# A minibinder interface with a Corynebacterium zinc finger protein

The target was a zinc finger domain-containing protein from Corynebacterium argentoratense.

Target sequence: MTREKRSLREVLPLASMVANMVAVYDPMLPRNSEMLIRGWAEQLALTNLEDVDLKEGVLRAYRGQELPANRIGTIIFEATEARKVRLRSSVVRGLQSGGEVQRRQGPVLAAYESTGALGVACSDCAADVGSWCTRDGEPTRIPHVSRIALAKRDG

Starting binder sequence: SLYYLLTELERIIFNAIVDYLTKDMSEEEKKRNRKILIEEFVKAKSIPGLDSDDIFDILMDRVANQ

The two are predicted to dock like this:
Amino acid sequence: MTREKRSLREVLPLASMVANMVAVYDPMLPRNSEMLIRGWAEQLALTNLEDVDLKEGVLRAYRGQELPANRIGTIIFEATEARKVRLRSSVVRGLQSGGEVQRRQGPVLAAYESTGALGVACSDCAADVGSWCTRDGEPTRIPHVSRIALAKRDG
Amino acid sequence: SLYYLLTELERIIFNAIVDYLTKDMSEEEKKRNRKILIEEFVKAKSIPGLDSDDIFDILMDRVANQ
């Protein structure tokens, strides 16, 4: 898939949200600064961080006893780490309705069958014909994109 | 709909994920969730370094947070 850099217009609301959250914790932050928000939006536009990651990033950046030396840089670092955890997490929020922590689902057979992926080997993880794709030693729920693409070319 | 702007490969991936995530929903819930999830899928497919399993987690989180 081809990816494009986000525009400044797309990230300005995120930058504003971040600035508003930071203002709760950081008495040294310039308040109501359009220049600050635009500058932070320029930094955020270089990333693909989402609002959920940025919220966690702010919380992590300010949980220590000392204020972060580089505010937006620290927030981006912490948000990036939170995003990695979130994207690889097996935890499902439905557990807040009284259930136990959900583990990562195993391979989705219907996805492997409907894409035709089991009929070809995977060039990403080297899974043989008939075997699940793997990542980090675990079966993936959905076949790798390259495997699906190969299956469609051969079909 | 954003669905018809997807490539054939992207549609295959989208349907494989969403059919699974919505399999136990009523037809009205499936319809509502597909509208929400197509927007999330379009955003996710633009993120560099994500594979199909990462997109699965993004869409699953979106369903779980409704």

All structures, and every gain, loss or retention of binding, were computed rather than measured.

## Positions across the three binder helices

Predicted binding by the Ile17Ala mutant fell far below that of the starting design, the initial baseline. Ile17, in helix 1, had rested against target Ile142, and with alanine the binder could not be placed reliably. Shortening the side chain probably removed important hydrophobic packing.

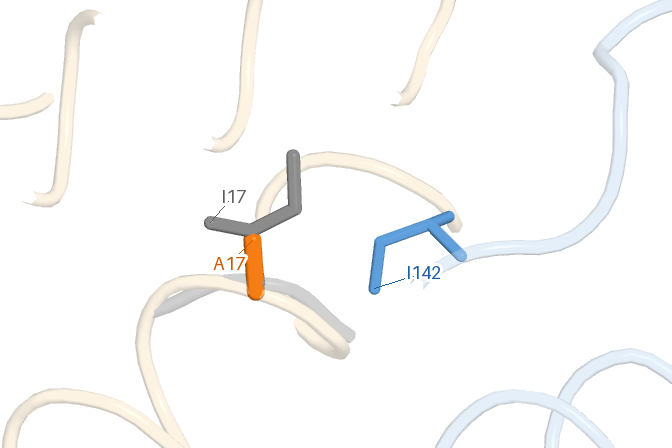
Ile17Ala is overlaid on the earlier pose beside target Ile142, with the old side chain gray, the new one orange and the target blue. Each close-up shows one of several predicted models, with close polar atoms joined by dashes; the description keeps to bonds found in a majority of the models.

Carrying Lys43Arg in helix 2, the binder was expected to bind much like the baseline. Neither side chain held a steady contact with the target, although binder Tyr20 gained packing against target Gln105. Lysine stayed.

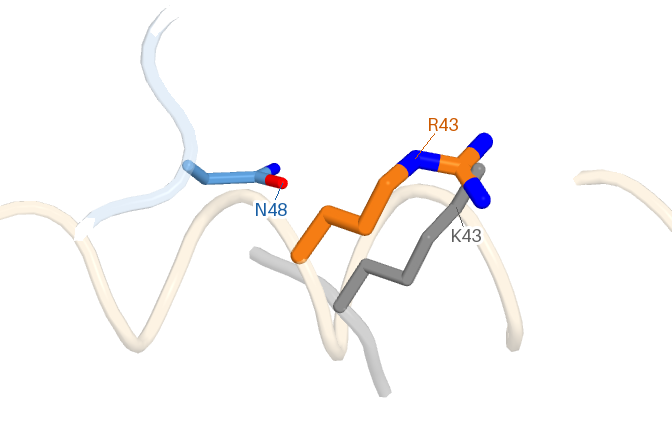
Lys43Arg is shown with target Asn48.

Our calculations indicated that Tyr20Asp with Asp53Glu strongly disfavored complex formation. Tyr20 in helix 1 had packed against target Val108. Asp53 in helix 3 had formed salt bridges with target Arg104 and Arg141 and hydrogen bonds to the backbone of Arg141 and Ile142. The mutant had no dependable binding geometry, and neither substitution could be blamed alone.

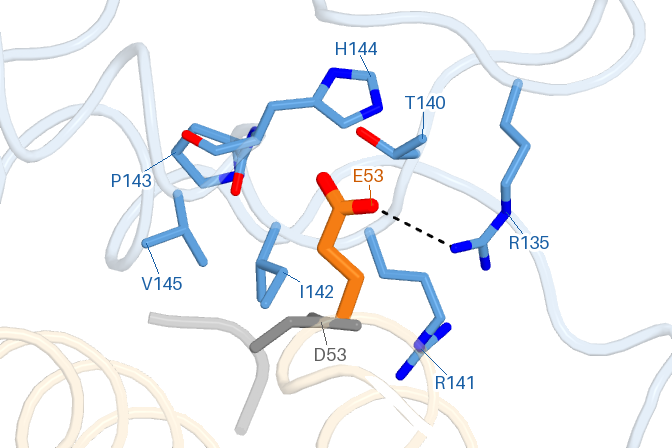
Asp53Glu is shown with target Arg135 and the stretch from Thr140 to Val145.

The modelled interface after Ser52Gln was more stable, and this mutant became the baseline. Ser52, in helix 3, had hydrogen bonded to the backbone of target Ile142 and Pro143. Glutamine lost the bond to Pro143 but extended its packing from Ile142 to Pro143 and His144, suggesting that wider coverage of this loop outweighed the loss.

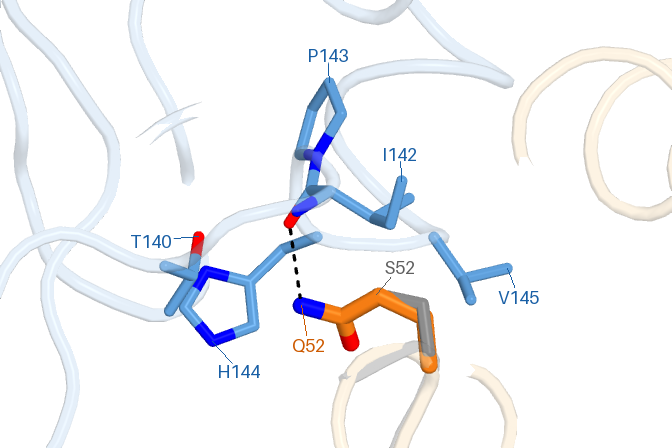
Ser52Gln is shown near target Ile142, Pro143 and His144, with the old binder overlaid on the new pose.

## The loop after helix 1 and the helical faces

Computed binding by the Asp24Lys mutant trailed the baseline by a wide margin. Asp24, in a binder loop, had only grazed target Ser90, yet lysine left no credible complex. So faint a contact does not explain the loss, though repulsion from nearby target Arg93 is possible.

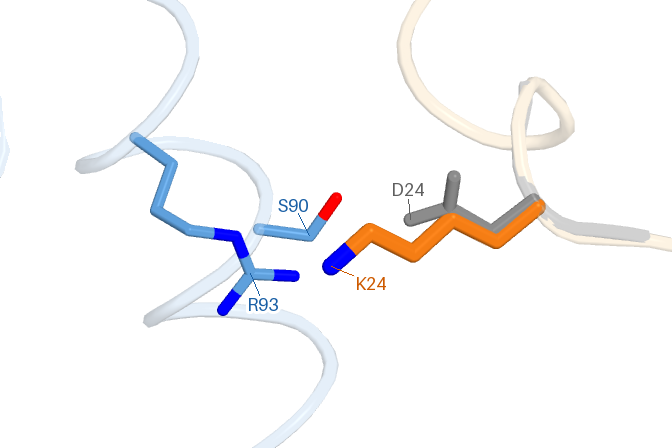
Asp24Lys is overlaid on the earlier pose near target Ser90 and Arg93.

Carrying Glu40Leu and Asp53Glu, the design was predicted to bind more strongly, and both substitutions were kept. The binder shifted, and position 40 in helix 2 brushed target Val24 instead of Met1. Glu53 preserved the aspartate's contacts with target Thr140, Arg141 and Ile142. Binder Ile47 reached target Asn20, and binder Asp54 gained a salt bridge to target Lys55. Neither substitution earned sole credit, but the tolerance of Glu53 here cast suspicion on Tyr20Asp in the earlier pair.

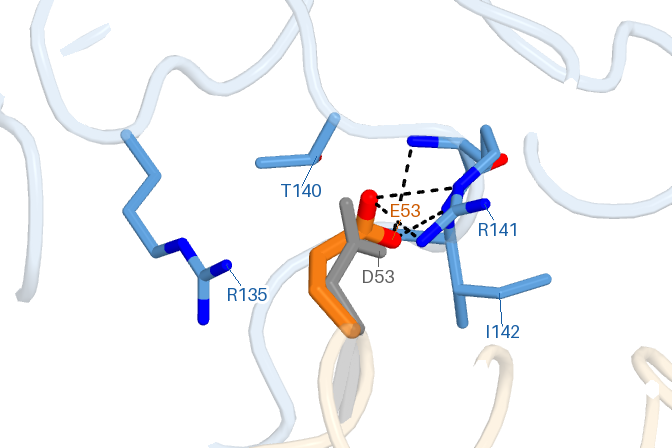
Asp53Glu is shown near target Arg135, Thr140, Arg141 and Ile142, with the old binder overlaid on the new pose.

The calculations indicated that Ala16Met disfavored the complex. Ala16, in helix 1, had sat against target Ala111. Methionine also reached target Thr115 and Ile142, but binder Ile58 lost contact with target Met21. The added bulk may have disturbed the fit elsewhere.

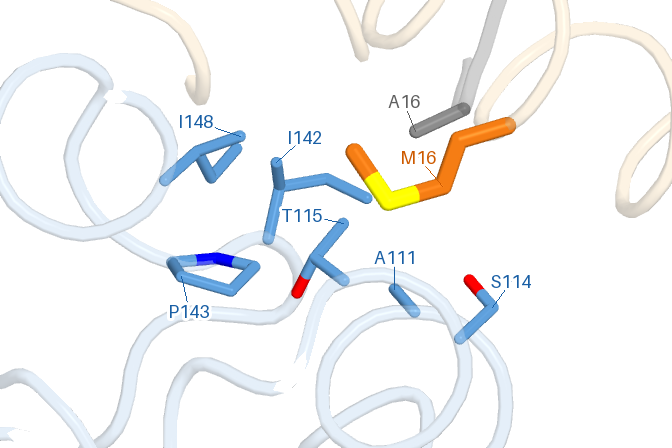
Ala16Met is shown with target Ala111, Thr115 and Ile142.

The interface after Lys43Arg, tried on this newer baseline, was predicted to be more stable, and arginine was carried forward. Lysine had only skimmed target Val24, whereas arginine packed against it and hydrogen bonded to its backbone. Binder Glu53 gained a salt bridge to target Arg104, and binder Asp61 met target Leu59 and Arg63. The intervening shift had probably brought a partner within reach of this previously neutral substitution.

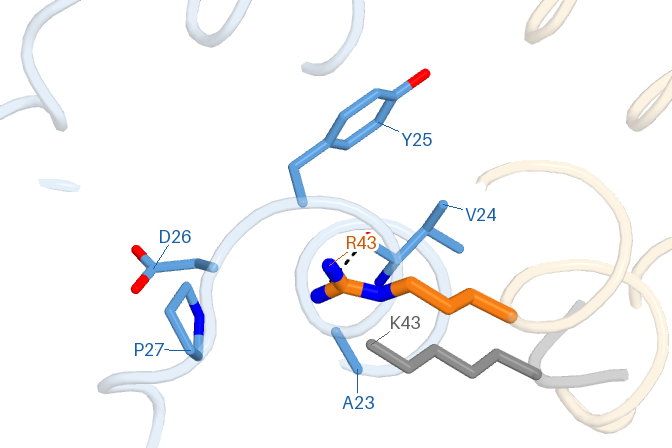
Lys43Arg is shown with target residues Ala23 to Pro27.

Predicted binding by the mutant with Ile13Val and Arg43Met fell short of the baseline. Ile13 in helix 1 had packed against target Val145, while the shorter valine made only glancing contact with Val145 and Ile148. Methionine, whose side chain cannot donate a hydrogen bond, lost the hold on target Val24. The binder also sat differently, and either substitution could have been responsible.

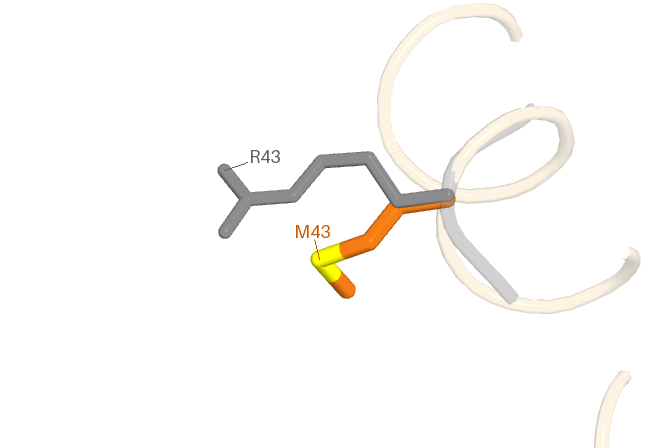
Arg43Met is shown with the old binder overlaid on the new pose and no target residue near enough to draw.

## The patch around target Arg141 and Val108

Carrying Phe56Trp in helix 3, the binder was expected to be weaker than the baseline. Tryptophan kept phenylalanine's packing against target Arg141 and Ile142 and added Val108. However, binder Ala16 and Asp61 lost their packing against target Ala111 and Arg63, respectively, so the larger ring may have unsettled the wider interface.

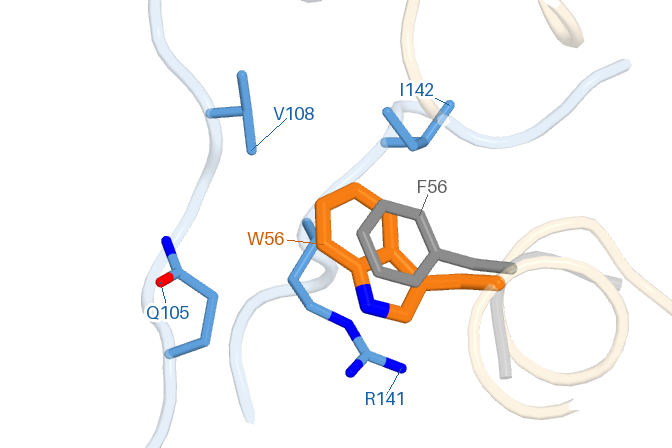
Phe56Trp is shown with target Gln105, Val108, Arg141 and Ile142.

Our calculations indicated that Glu53Arg with Phe56Thr heavily disfavored binding. Glu53 had paired with target Arg104 and Arg141, and Phe56 had covered Arg141 and Ile142. No reliable arrangement emerged for the mutant. Placing a positive charge among arginines and removing the aromatic ring were both plausible causes.

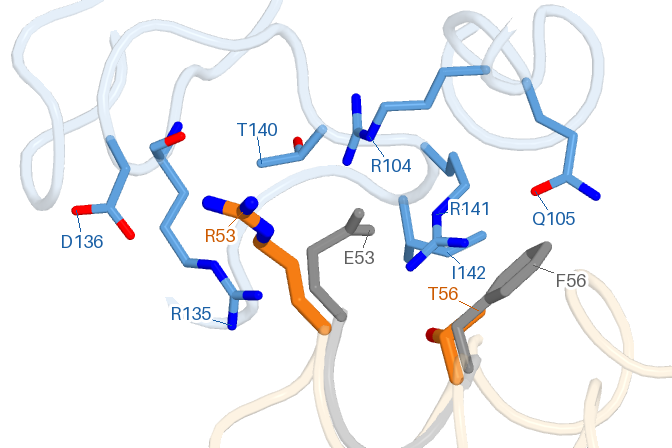
Glu53Arg and Phe56Thr are overlaid on the earlier pose near target Arg104, Arg135, Arg141 and Ile142.

The modelled interface after Tyr20Phe was about as stable as before. Phenylalanine kept the contact with target Val108 and added Gln105, suggesting that the tyrosine hydroxyl contributed little. The baseline retained tyrosine.

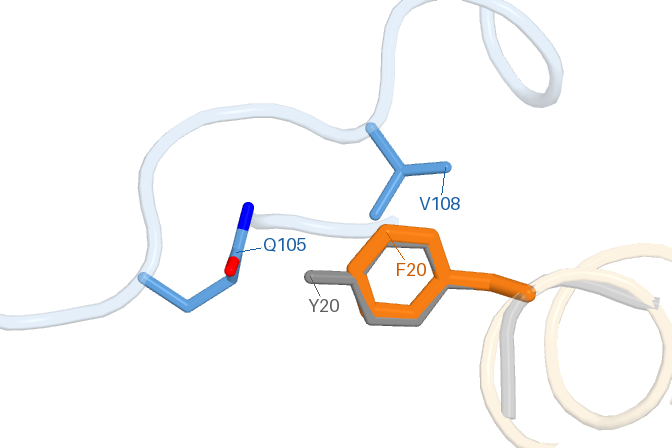
Tyr20Phe is shown with target Gln105 and Val108.

## The patch around target Val24

Computed binding by the Leu40Asn mutant trailed the baseline. Leu40 by now lay against target Val24 and Tyr25, and asparagine kept only Val24. New contacts formed with target Met17, Met21 and Tyr25 elsewhere, but binder Glu53 lost target Arg104 and binder Asp61 lost target Leu59. A shorter, polar side chain seemed less suited to this hydrophobic patch.

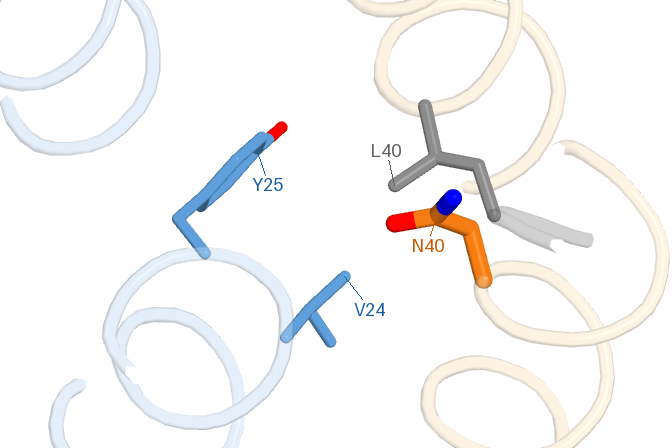
Leu40Asn is shown with target Val24 and Tyr25.

Carrying Asp54Gln and Ile58Gln in helix 3, the binder was predicted to be far weaker. Neutral Gln54 gave up salt bridges to target Lys55 and Arg135, while polar Gln58 lost isoleucine's packing against target Met21, Val24 and Tyr25. The binder shifted, and its Arg43 lost the hydrogen bond to target Val24. The costs of lost charge and lost packing could not be separated.

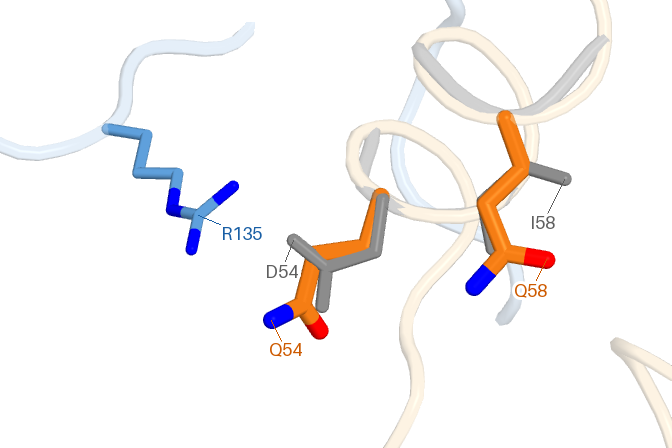
Asp54Gln and Ile58Gln are shown with target Arg135, with the old binder overlaid on the new pose.

The calculations indicated that Ala44Trp disfavored complex formation. Ala44, in helix 2, had nestled against target Val24, which tryptophan hardly touched. Binder Ile47 and Leu50 gained contacts with target Ala23 and Asn20, respectively, but binder Glu53 lost its salt bridge to target Arg104. The indole was probably too bulky to take the methyl group's place.

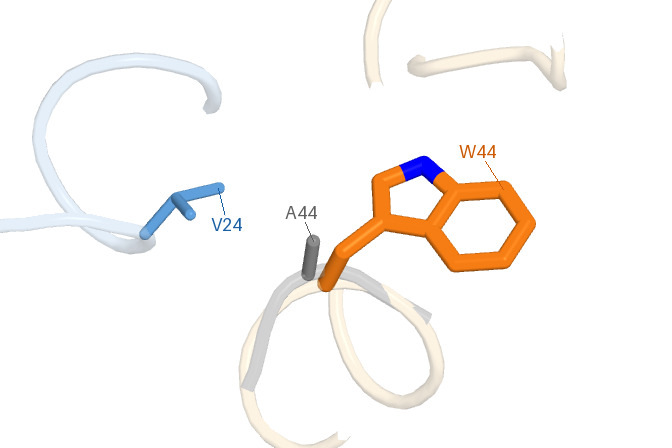
Ala44Trp is shown with target Val24.

The interface after Ala44Gly was predicted to be much less stable. Glycine removed the methyl group that met target Val24, and no convincing complex was found. It may also have loosened helix 2. Together with the tryptophan result, this suggested a need for a small, helix-favoring side chain.

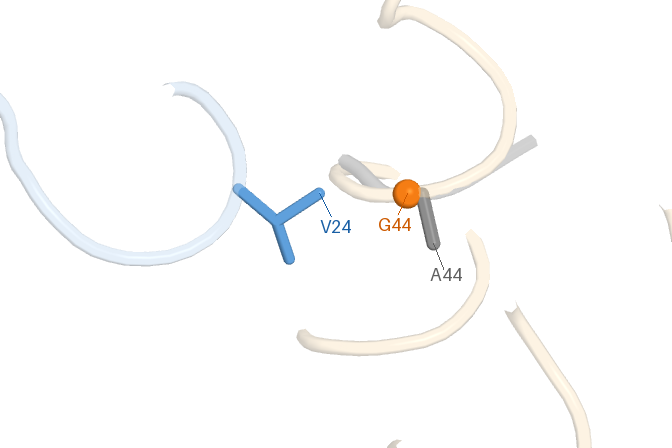
Ala44Gly is overlaid on the earlier pose beside target Val24.

## The target loop around Pro143

Predicted binding by the Gln52Thr mutant resembled that of the baseline, and glutamine stayed. Threonine still touched target Ile142 but lost the backbone hydrogen bond and the packing against Pro143 and His144. Binder Phe56 gained target Val108, while binder Leu9 lost target Val145. These contacts did not readily explain the tie, which suggested that glutamine's wider reach was dispensable in this background.

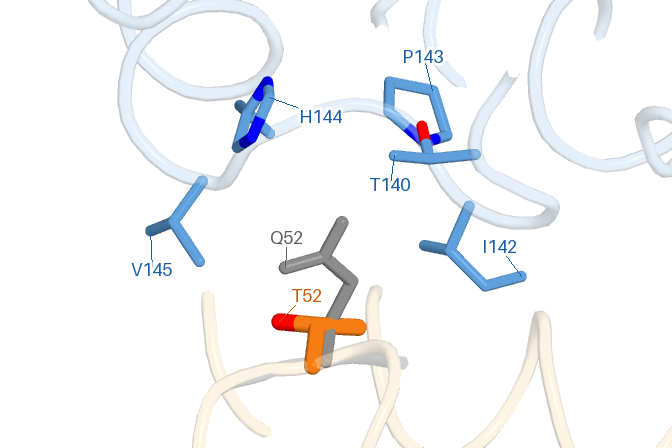
Gln52Thr is shown with target Ile142, Pro143 and His144.

## The whole interface

The best design combined Glu40Leu, Lys43Arg, Ser52Gln and Asp53Glu, and was predicted to bind far better than the start.

Final binder sequence: SLYYLLTELERIIFNAIVDYLTKDMSEEEKKRNRKILIELFVRAKSIPGLDQEDIFDILMDRVANQ

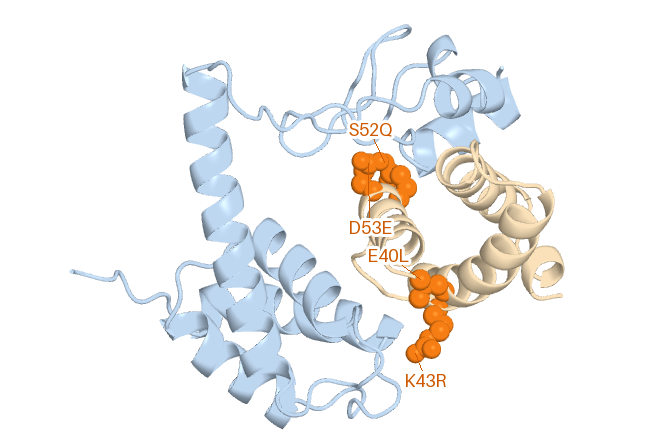
The final complex is shown with the target pale blue, the binder pale orange and the side chains that differ from the start as orange spheres.

The predictions favored an acidic face along and just before helix 3. Binder Asp51, Glu53, Asp54, Asp57 and Asp61 together paired with target Lys55, Arg63, Arg104, Arg135 and Arg141. Target Ile142 was well served by hydrophobic Ile17 and Phe56 on the binder, with glutamine or threonine at position 52. Helix 1 also supplied aliphatic Leu9 and Ile13 against target Val145, and either tyrosine or phenylalanine at position 20 against target Val108.

Around target Val24, the favored binder offered hydrophobic Leu40 and Ile58, a small Ala44, and Arg43 as a hydrogen bond donor to the target backbone.

The predictions argued against extra bulk at binder positions 16, 44 and 56, truncation at 17 and 44, asparagine at 40 and lysine at 24. Removing negative charge at 53 or 54, putting polar residues at 20, 56 or 58, and introducing Val13 or Met43 also looked unfavorable, though that evidence came only from paired substitutions.